# Substitutions in a nanobody against an XkdX family protein

The starting design is a 115-residue nanobody (VHH) modelled against an XkdX family protein, with all three CDRs touching the target. Every structure and binding effect described here is a computational prediction, not a measurement.

Target sequence: MAKVKTYEFWFVQNKMYASKTIKRVHWWNKWLIMYGCIVLAKCKFKAIDITDEDALTIAKIEFEEDGYYEEVMGVRV

Starting design: QLQLVESGGGLVQAGGSMRLSCAASRNIFRYEVGWHRQAPGKQRELVAKIVVDSINYADSVKGRFTISRDNTKNTVYLQMNSLKVEDTAVYYCAAHDLRVETDYWGQGTQVTVSS

Computed backbone of the complex, before any changes:
């Protein structure tokens, strides 16, 4: 049985720390992310029968194609 | 534009094995890449698909067919073992770009399984 699932990821910069990370977005956590982070880019897609881990990998590649790379303490990770 | 070229089809005896290749003109790791088949007078059906590490098979081929990918060659393979006459079809490679919801199709390769 195939389930279509919507994945939404934001590439964000933490307001307190200079880290840049990808966060998975749900209706219930949007305000928390916006409170703590600056949103630099967004990625949204639908897929069937993939894992959440693989969806994150897809989002990482899409962000990297647009020039957004995750960083911790200014170091690309 | 993404181009897909299938190869490896032909004539094989029942019980035999065959490997199909789908060469892509660019990196396809983030694409949903799959093999579909269409026998004469039948609807085209998904046989196997791969995206990142997620793999799915049609029930009719589970345990006999294996999809795999070589990212250094931008190539997706379909290893078909224990072939049956009912596997006879034109096999198509397809890629779906999740970002822009666009499909790309290869030209197809004929697989004929004789008894």
């Amino acid at each position: 049985m195939a389930k279509v699932k919507t994945y939404e990821f934001w590439f964000v910069q933490n307001k307190m720390y200079a880290s840049k990370t990808i966060k998975r977005v749900h209706w219930w956590n949007k305000w928390l992310i916006m409170y703590g982070c600056i949103v630099l880019a967004k990625c949204k897609f639908k897929a069937i029968d993939i894992t959440d881990e693989d969806a994150l990998t897809i989002a990482k590649i899409e962000f990297e194609e647009d020039g957004y790379y995750e960083e911790v303490m200014g170091v690309r990770v | 534009q993404l181009q897909l070229v299938e190869s490896g089809g032909g004539l094989v005896q029942a019980g035999g094995s065959m490997r199909l290749s789908c060469a892509a003109s660019r990196n396809i790791f983030r694409y949903e890449v799959g093999w579909h088949r269409q026998a004469p007078g039948k609807q085209r059906e998904l046989v196997a698909k791969i995206v990142v590490d997620s793999i799915n098979y049609a029930d009719s081929v589970k345990g006999r067919f294996t999809i795999s990918r070589d990212n250094t060659k931008n190539t997706v393979y379909l290893q078909m073992n224990s072939l049956k006459v009912e596997d006879t079809a034109v096999y198509y490679c397809a890629a779906h770009d999740l970002r822009v919801e666009t499909d790309y199709w290869g030209q197809g390769t004929q697989v004929t399984v004789s008894s």

Numbering runs sequentially along each chain and follows no antibody scheme. Residues belong to the binder unless marked as the target's.

In CDR1, Phe29 and Arg30 lie against a target helix bearing Ile61, Glu62 and Glu65. In CDR2, Val51 and Val52 cover the area around target Ile50 and Ile58, while Lys49, Ser54 and Asn56 hydrogen-bond to the backbone of a target loop. In CDR3, Leu98 rests on a target strand and Arg99 reaches the acidic end of the helix.

Each step is compared with the reference, the best design so far, beginning with this one.

## Step 1: Val52Gln/Leu98Phe

With Val52Gln/Leu98Phe in place, predicted binding falls. In the reference, Val52 touches target Asp54, Thr57 and Ile58, and Leu98 touches target Phe45 and Ala47. The variant has no reliable pose. A polar glutamine may suit the partly hydrophobic helix face poorly, but the two effects cannot be separated.

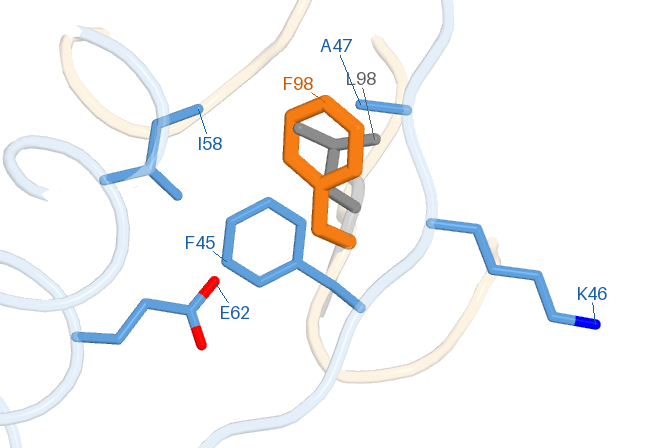
Leu98Phe near target Phe45, Ala47 and Ile58, with the old side chain in gray, the new one in orange and target residues in blue. Throughout, dashed lines are the polar contacts of just the one model drawn; the text follows the consensus of the predictions, so the two can differ.

## Step 2: Phe29Tyr/Leu98Val

In the presence of Phe29Tyr/Leu98Val, modelled binding appears diminished. Tyrosine adds a hydroxyl to the ring lying on target Ile61, and valine shortens the side chain reaching target Phe45 and Ala47. Either could disturb hydrophobic packing, though the variant's placement is too uncertain to tell. The reference stands.

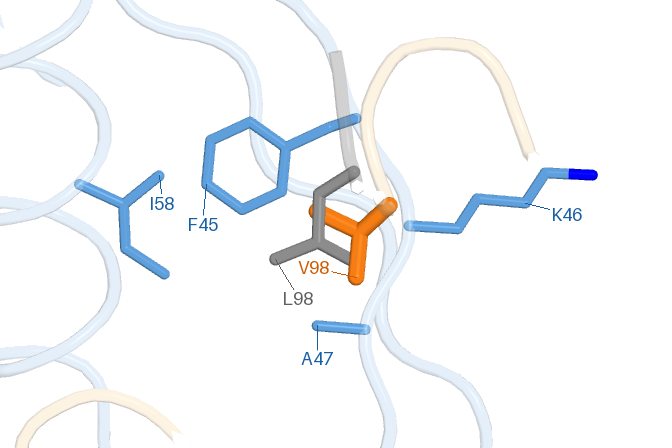
Leu98Val beside target Phe45, Lys46, Ala47 and Ile58.

## Step 3: Lys49Val/Asn56Tyr

Computed against the reference, Lys49Val/Asn56Tyr is negative for binding. Lys49 and Asn56 hydrogen-bond to the backbone of target Ile48 and Asp49, respectively. A valine side chain cannot make such a bond, and tyrosine has a very different reach from asparagine. Lost bonds are a plausible cause, with no dependable pose to confirm it.

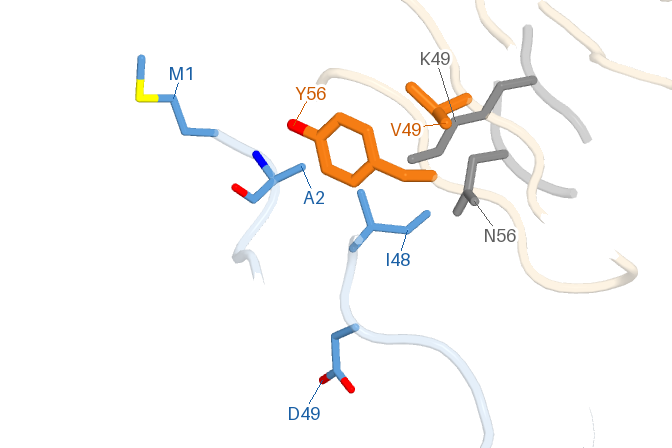
Lys49Val/Asn56Tyr with target Met1, Ala2, Ile48 and Asp49.

## Step 4: Arg99Lys

Arg99Lys is worth a look, because it leaves predicted binding about where it was. Like arginine, lysine leans on target Glu62 and forms salt bridges with target Glu65 and Asp66. Either long, positive side chain seems to serve, and the reference keeps Arg99.

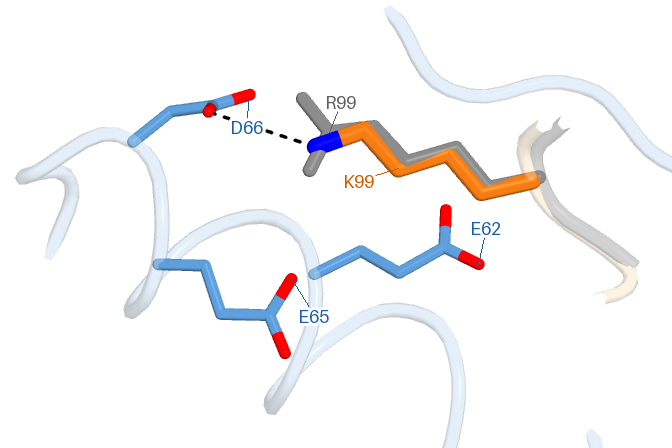
Arg99Lys among target Glu62, Glu65 and Asp66.

## Step 5: Val51His/Leu98Glu

The Val51His/Leu98Glu pair reduces predicted affinity. In the reference, Val51 sits against target Ile50 and Ile58, and Leu98 against target Phe45 and Ala47. The variant cannot be placed with confidence, but a bulky polar ring and a carboxylate are both likely to be poor partners for these nonpolar surfaces.

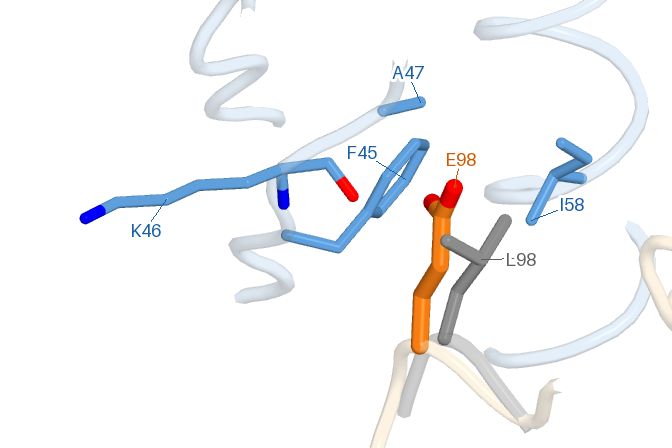
Leu98Glu, laid onto the earlier design's pose, near target Phe45, Ala47 and Ile58.

## Step 6: Val52Leu/Asp53Ser

The Val52Leu/Asp53Ser variant looks like a worse binder than the reference in the prediction. Leucine enlarges the side chain facing target Thr57 and Ile58, while serine removes a negative charge close to target Asp54. Both seem chemically reasonable, and without a trustworthy pose the contacts do not explain the result. The starting design remains the reference.

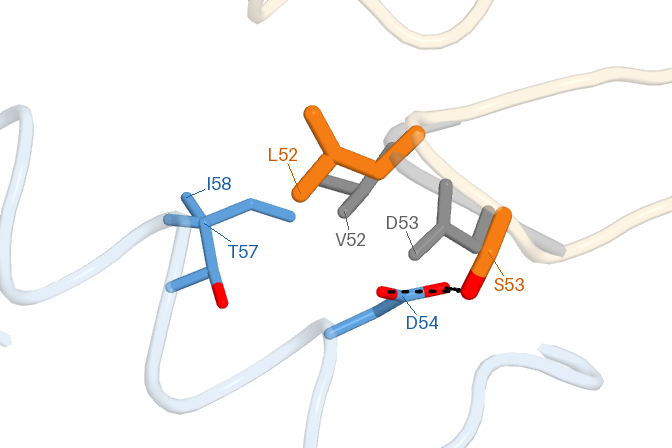
Val52Leu/Asp53Ser next to target Asp54, Thr57 and Ile58.

## Step 7: Arg30Lys

With Arg30Lys in place, predicted binding rises. Lysine keeps the salt bridges to target Glu62 and Glu65 and still lies along target Ile61 and Glu62, though no longer along target Glu65. Arg99 meanwhile switches a salt bridge from target Glu65 to target Glu62. The smaller lysine may let the two positive residues share the acidic patch more comfortably. This variant becomes the reference.

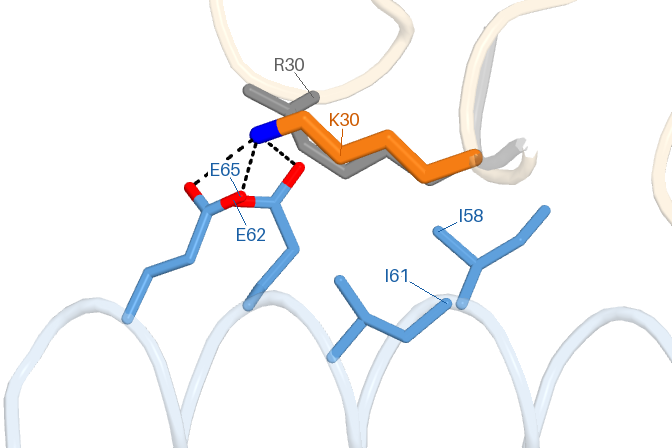
Arg30Lys with target Ile58, Ile61, Glu62 and Glu65.

## Step 8: Asp53Asn/Ser54Tyr

In the presence of Asp53Asn/Ser54Tyr, computed binding appears greatly diminished. Ser54 nestles against target Ile50 and hydrogen-bonds to target Asp54 and the backbone of target Thr51. Tyrosine probably cannot fit this network, whereas asparagine at 53 mainly removes a charge. With paired substitutions and no settled pose, that remains an inference.

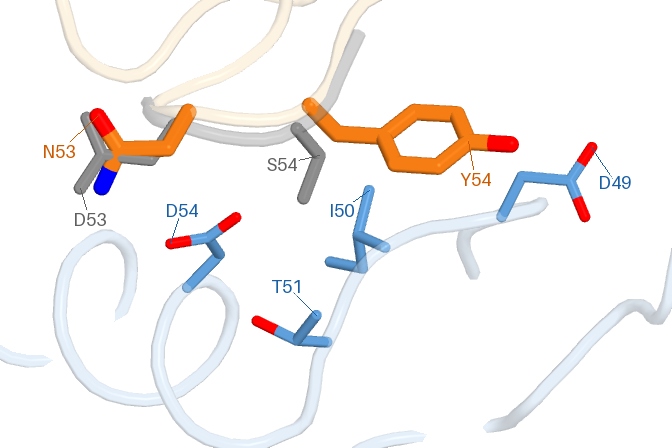
Asp53Asn/Ser54Tyr beside target Asp49, Ile50, Thr51 and Asp54.

## Step 9: Arg99Asn

Computed against the reference, Arg99Asn comes out negative for binding. Asparagine still touches target Glu62, but the salt bridges to target Glu62 and Asp66 are gone. Together with the level result for lysine, this suggests that the position needs a positive charge with enough reach.

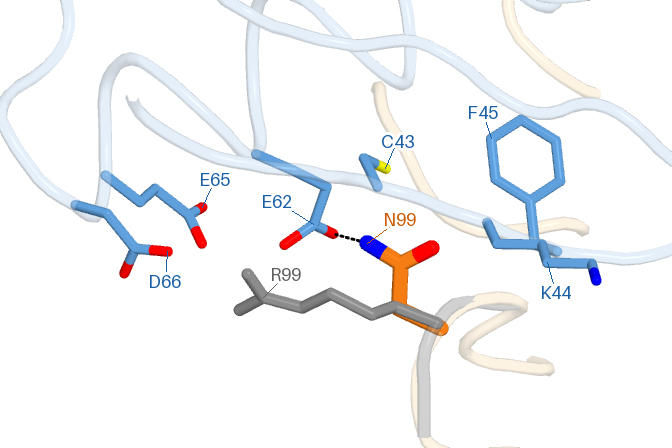
Arg99Asn near target Phe45, Glu62, Glu65 and Asp66.

## Step 10: Val51Leu/Arg99Asn

Val51Leu/Arg99Asn is worth a look, because it severely impairs predicted binding. No reliable pose emerges. The drop is larger than for Arg99Asn alone, so leucine appears to add a cost, perhaps by crowding the spot where Val51 meets target Ile50.

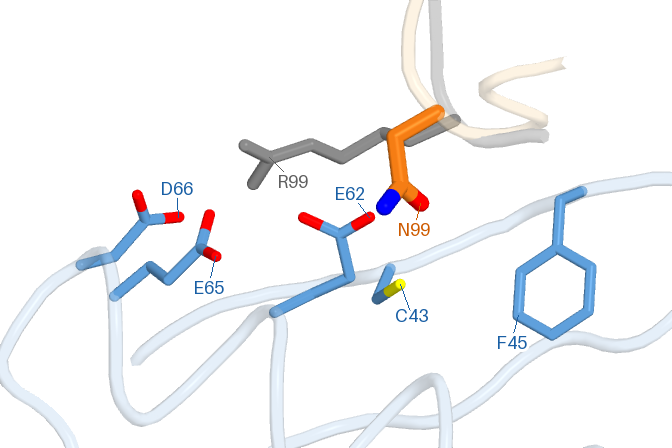
Arg99Asn, laid onto the earlier design's pose, with target Glu62, Glu65 and Asp66.

## Step 11: Leu98Ile/Arg99Asn

The Leu98Ile/Arg99Asn pair sharply reduces expected affinity. Again the loss exceeds that from Arg99Asn alone. Isoleucine branches closer to the backbone than leucine and may fit less well on target Phe45 and Ala47, although the variant's own contacts are uncertain. The reference still carries only Arg30Lys.

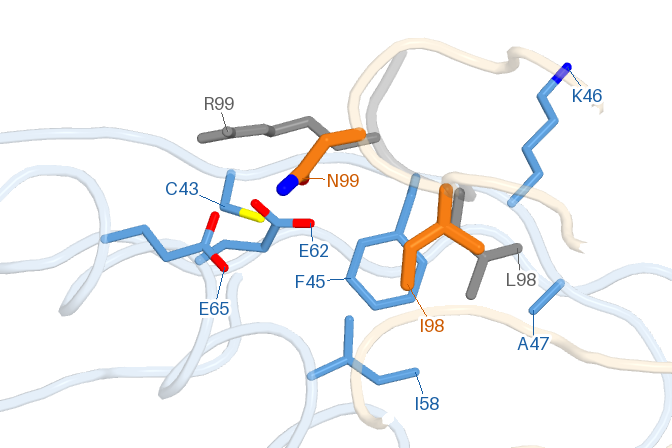
Leu98Ile/Arg99Asn, laid onto the earlier design's pose, near target Phe45, Ala47, Ile58 and Glu62.

## Step 12: Phe29Leu/Asp53Thr

The Phe29Leu/Asp53Thr variant is predicted to be a better binder than the reference. Leu29 preserves the contact with target Ile61. Thr53 keeps the backbone hydrogen bond to target Asp54 and adds one from its side chain, where aspartate had presented a like charge. Trading repulsion for a hydrogen bond is a plausible benefit, but neither substitution is tested alone. Both pass into the reference.

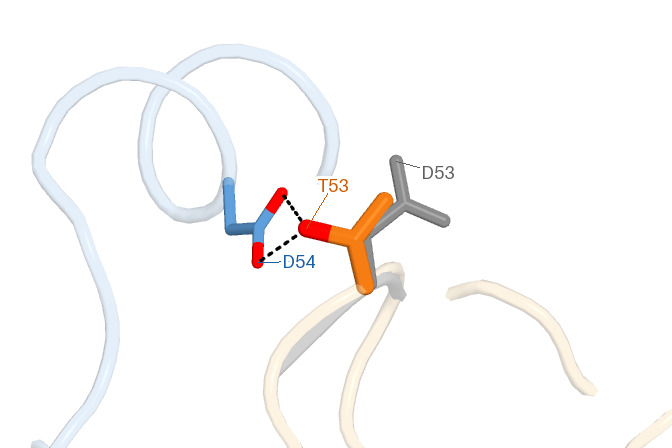
Asp53Thr next to target Asp54.

## Step 13: Arg26Tyr/Leu29Phe

With Arg26Tyr/Leu29Phe in place, modelled binding falls. In the current reference, Arg26 of CDR1 forms a salt bridge with target Glu65, whereas tyrosine finds no lasting contact. Position 29 touches target Ile61 with either side chain. The lost bridge, the return to phenylalanine or both may be responsible.

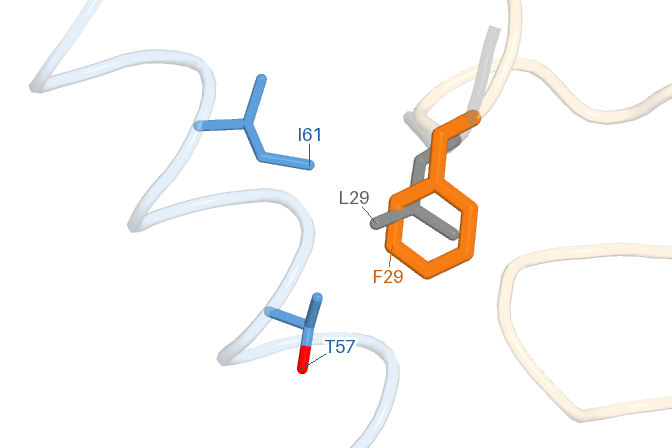
Leu29Phe beside target Thr57 and Ile61.

## Step 14: Val51Ala

In the presence of Val51Ala, predicted binding appears much diminished. Valine presses against target Ile50, while alanine only grazes target Ile50 and Asp54. So large an effect from trimming one side chain suggests that filling this hydrophobic space is central to the interface.

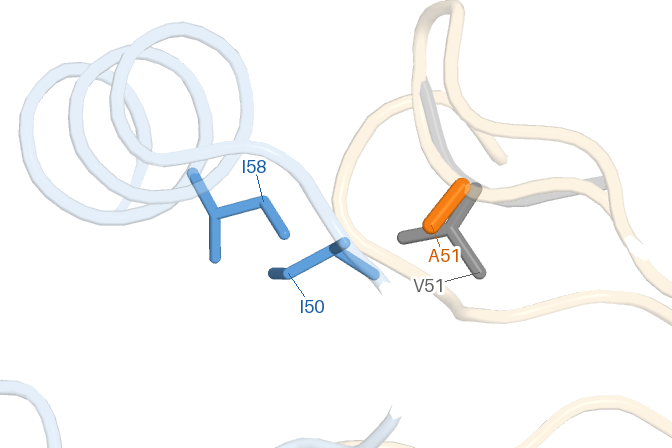
Val51Ala with target Ile50 and Ile58.

## Step 15: Thr53Arg/Leu98Val

Computed against the reference, Thr53Arg/Leu98Val is strongly negative for binding. Arg53 gains salt bridges to target Glu53 and Asp54 in place of threonine's side-chain hydrogen bond. Val98 still touches target Phe45 but loses target Ala47. The new charge pairs may fail to repay the lost packing, or the bulky arginine may carry its own cost. Neither is kept.

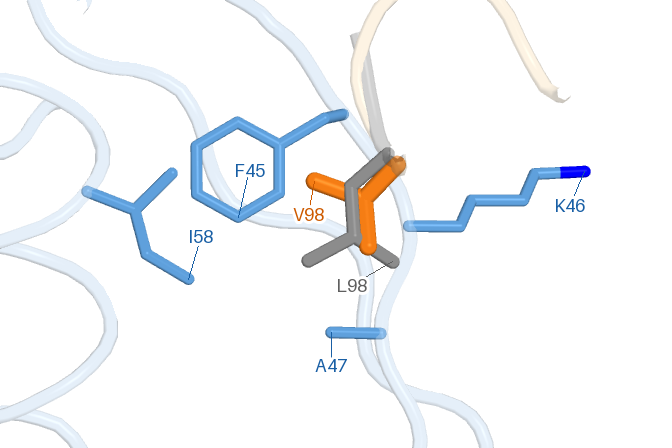
Leu98Val near target Phe45, Lys46, Ala47 and Ile58.

## Step 16: Val52Leu/Leu98Phe

Val52Leu/Leu98Phe is worth a look, because it improves predicted binding. Leu52 retains contact with target Asp54, Thr57 and Ile58, and Phe98 extends from target Phe45 and Ala47 to target Ile58. Val51 also regains target Ile58, while Arg26 loses its bridge to target Glu65. Fuller hydrophobic coverage probably explains the gain, and both substitutions are carried forward.

Each appears earlier in a losing pair, in steps 1 and 6, with a different partner and reference. The result for a pair is therefore no verdict on its members.

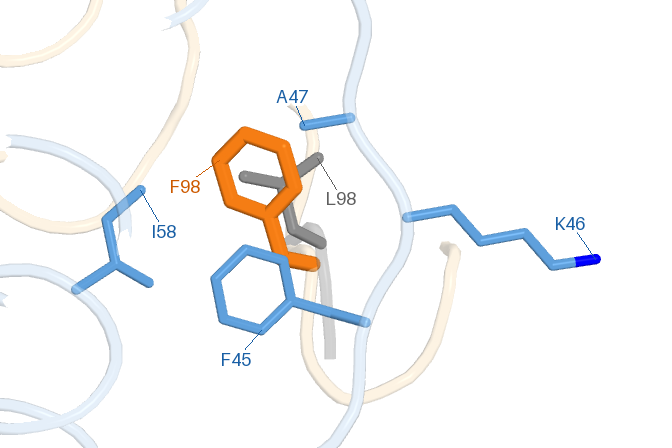
Leu98Phe among target Phe45, Lys46, Ala47 and Ile58.

## The combined design: Phe29Leu/Arg30Lys/Val52Leu/Asp53Thr/Leu98Phe

The step 16 variant is the best overall. It is predicted to bind far better than the start, and its interface is modelled with confidence, although Asp97 sits near the like charge of target Glu62.

Final design: QLQLVESGGGLVQAGGSMRLSCAASRNILKYEVGWHRQAPGKQRELVAKIVLTSINYADSVKGRFTISRDNTKNTVYLQMNSLKVEDTAVYYCAAHDFRVETDYWGQGTQVTVSS

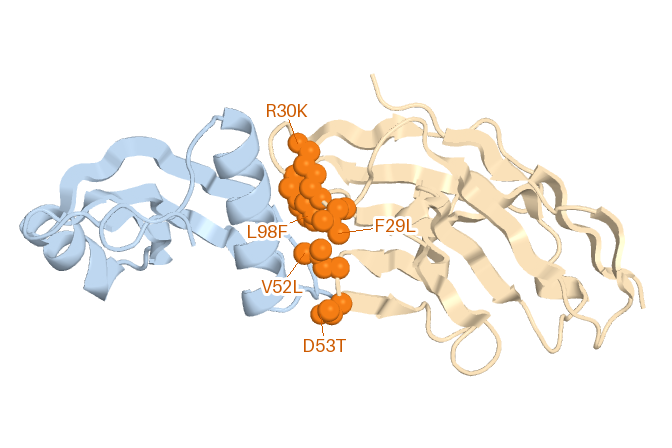
The whole final complex, with the target in pale blue, the binder in pale orange and the side chains that differ from the start as orange spheres.

## What this target wants from a binder

The predictions favor closely fitted hydrophobic side chains over target Phe45, Ala47, Ile50, Ile58 and Ile61: valine at 51, leucine at 52 together with phenylalanine at 98, and a nonpolar residue such as leucine at 29. For target Glu62, Glu65 and Asp66 they favor positive partners, with lysine preferred at 30 and either arginine or lysine at 99. Around target Asp54 and the preceding loop, they favor the small hydrogen-bonding residues Thr53 and Ser54, supported by Lys49 and Asn56.

The clearest things to avoid are shrinking Val51 and removing the charge at 99. Paired substitutions also argue, less directly, against larger residues at 51 or 54, glutamine at 52, acidic or beta-branched residues at 98, and replacing Lys49 and Asn56 together.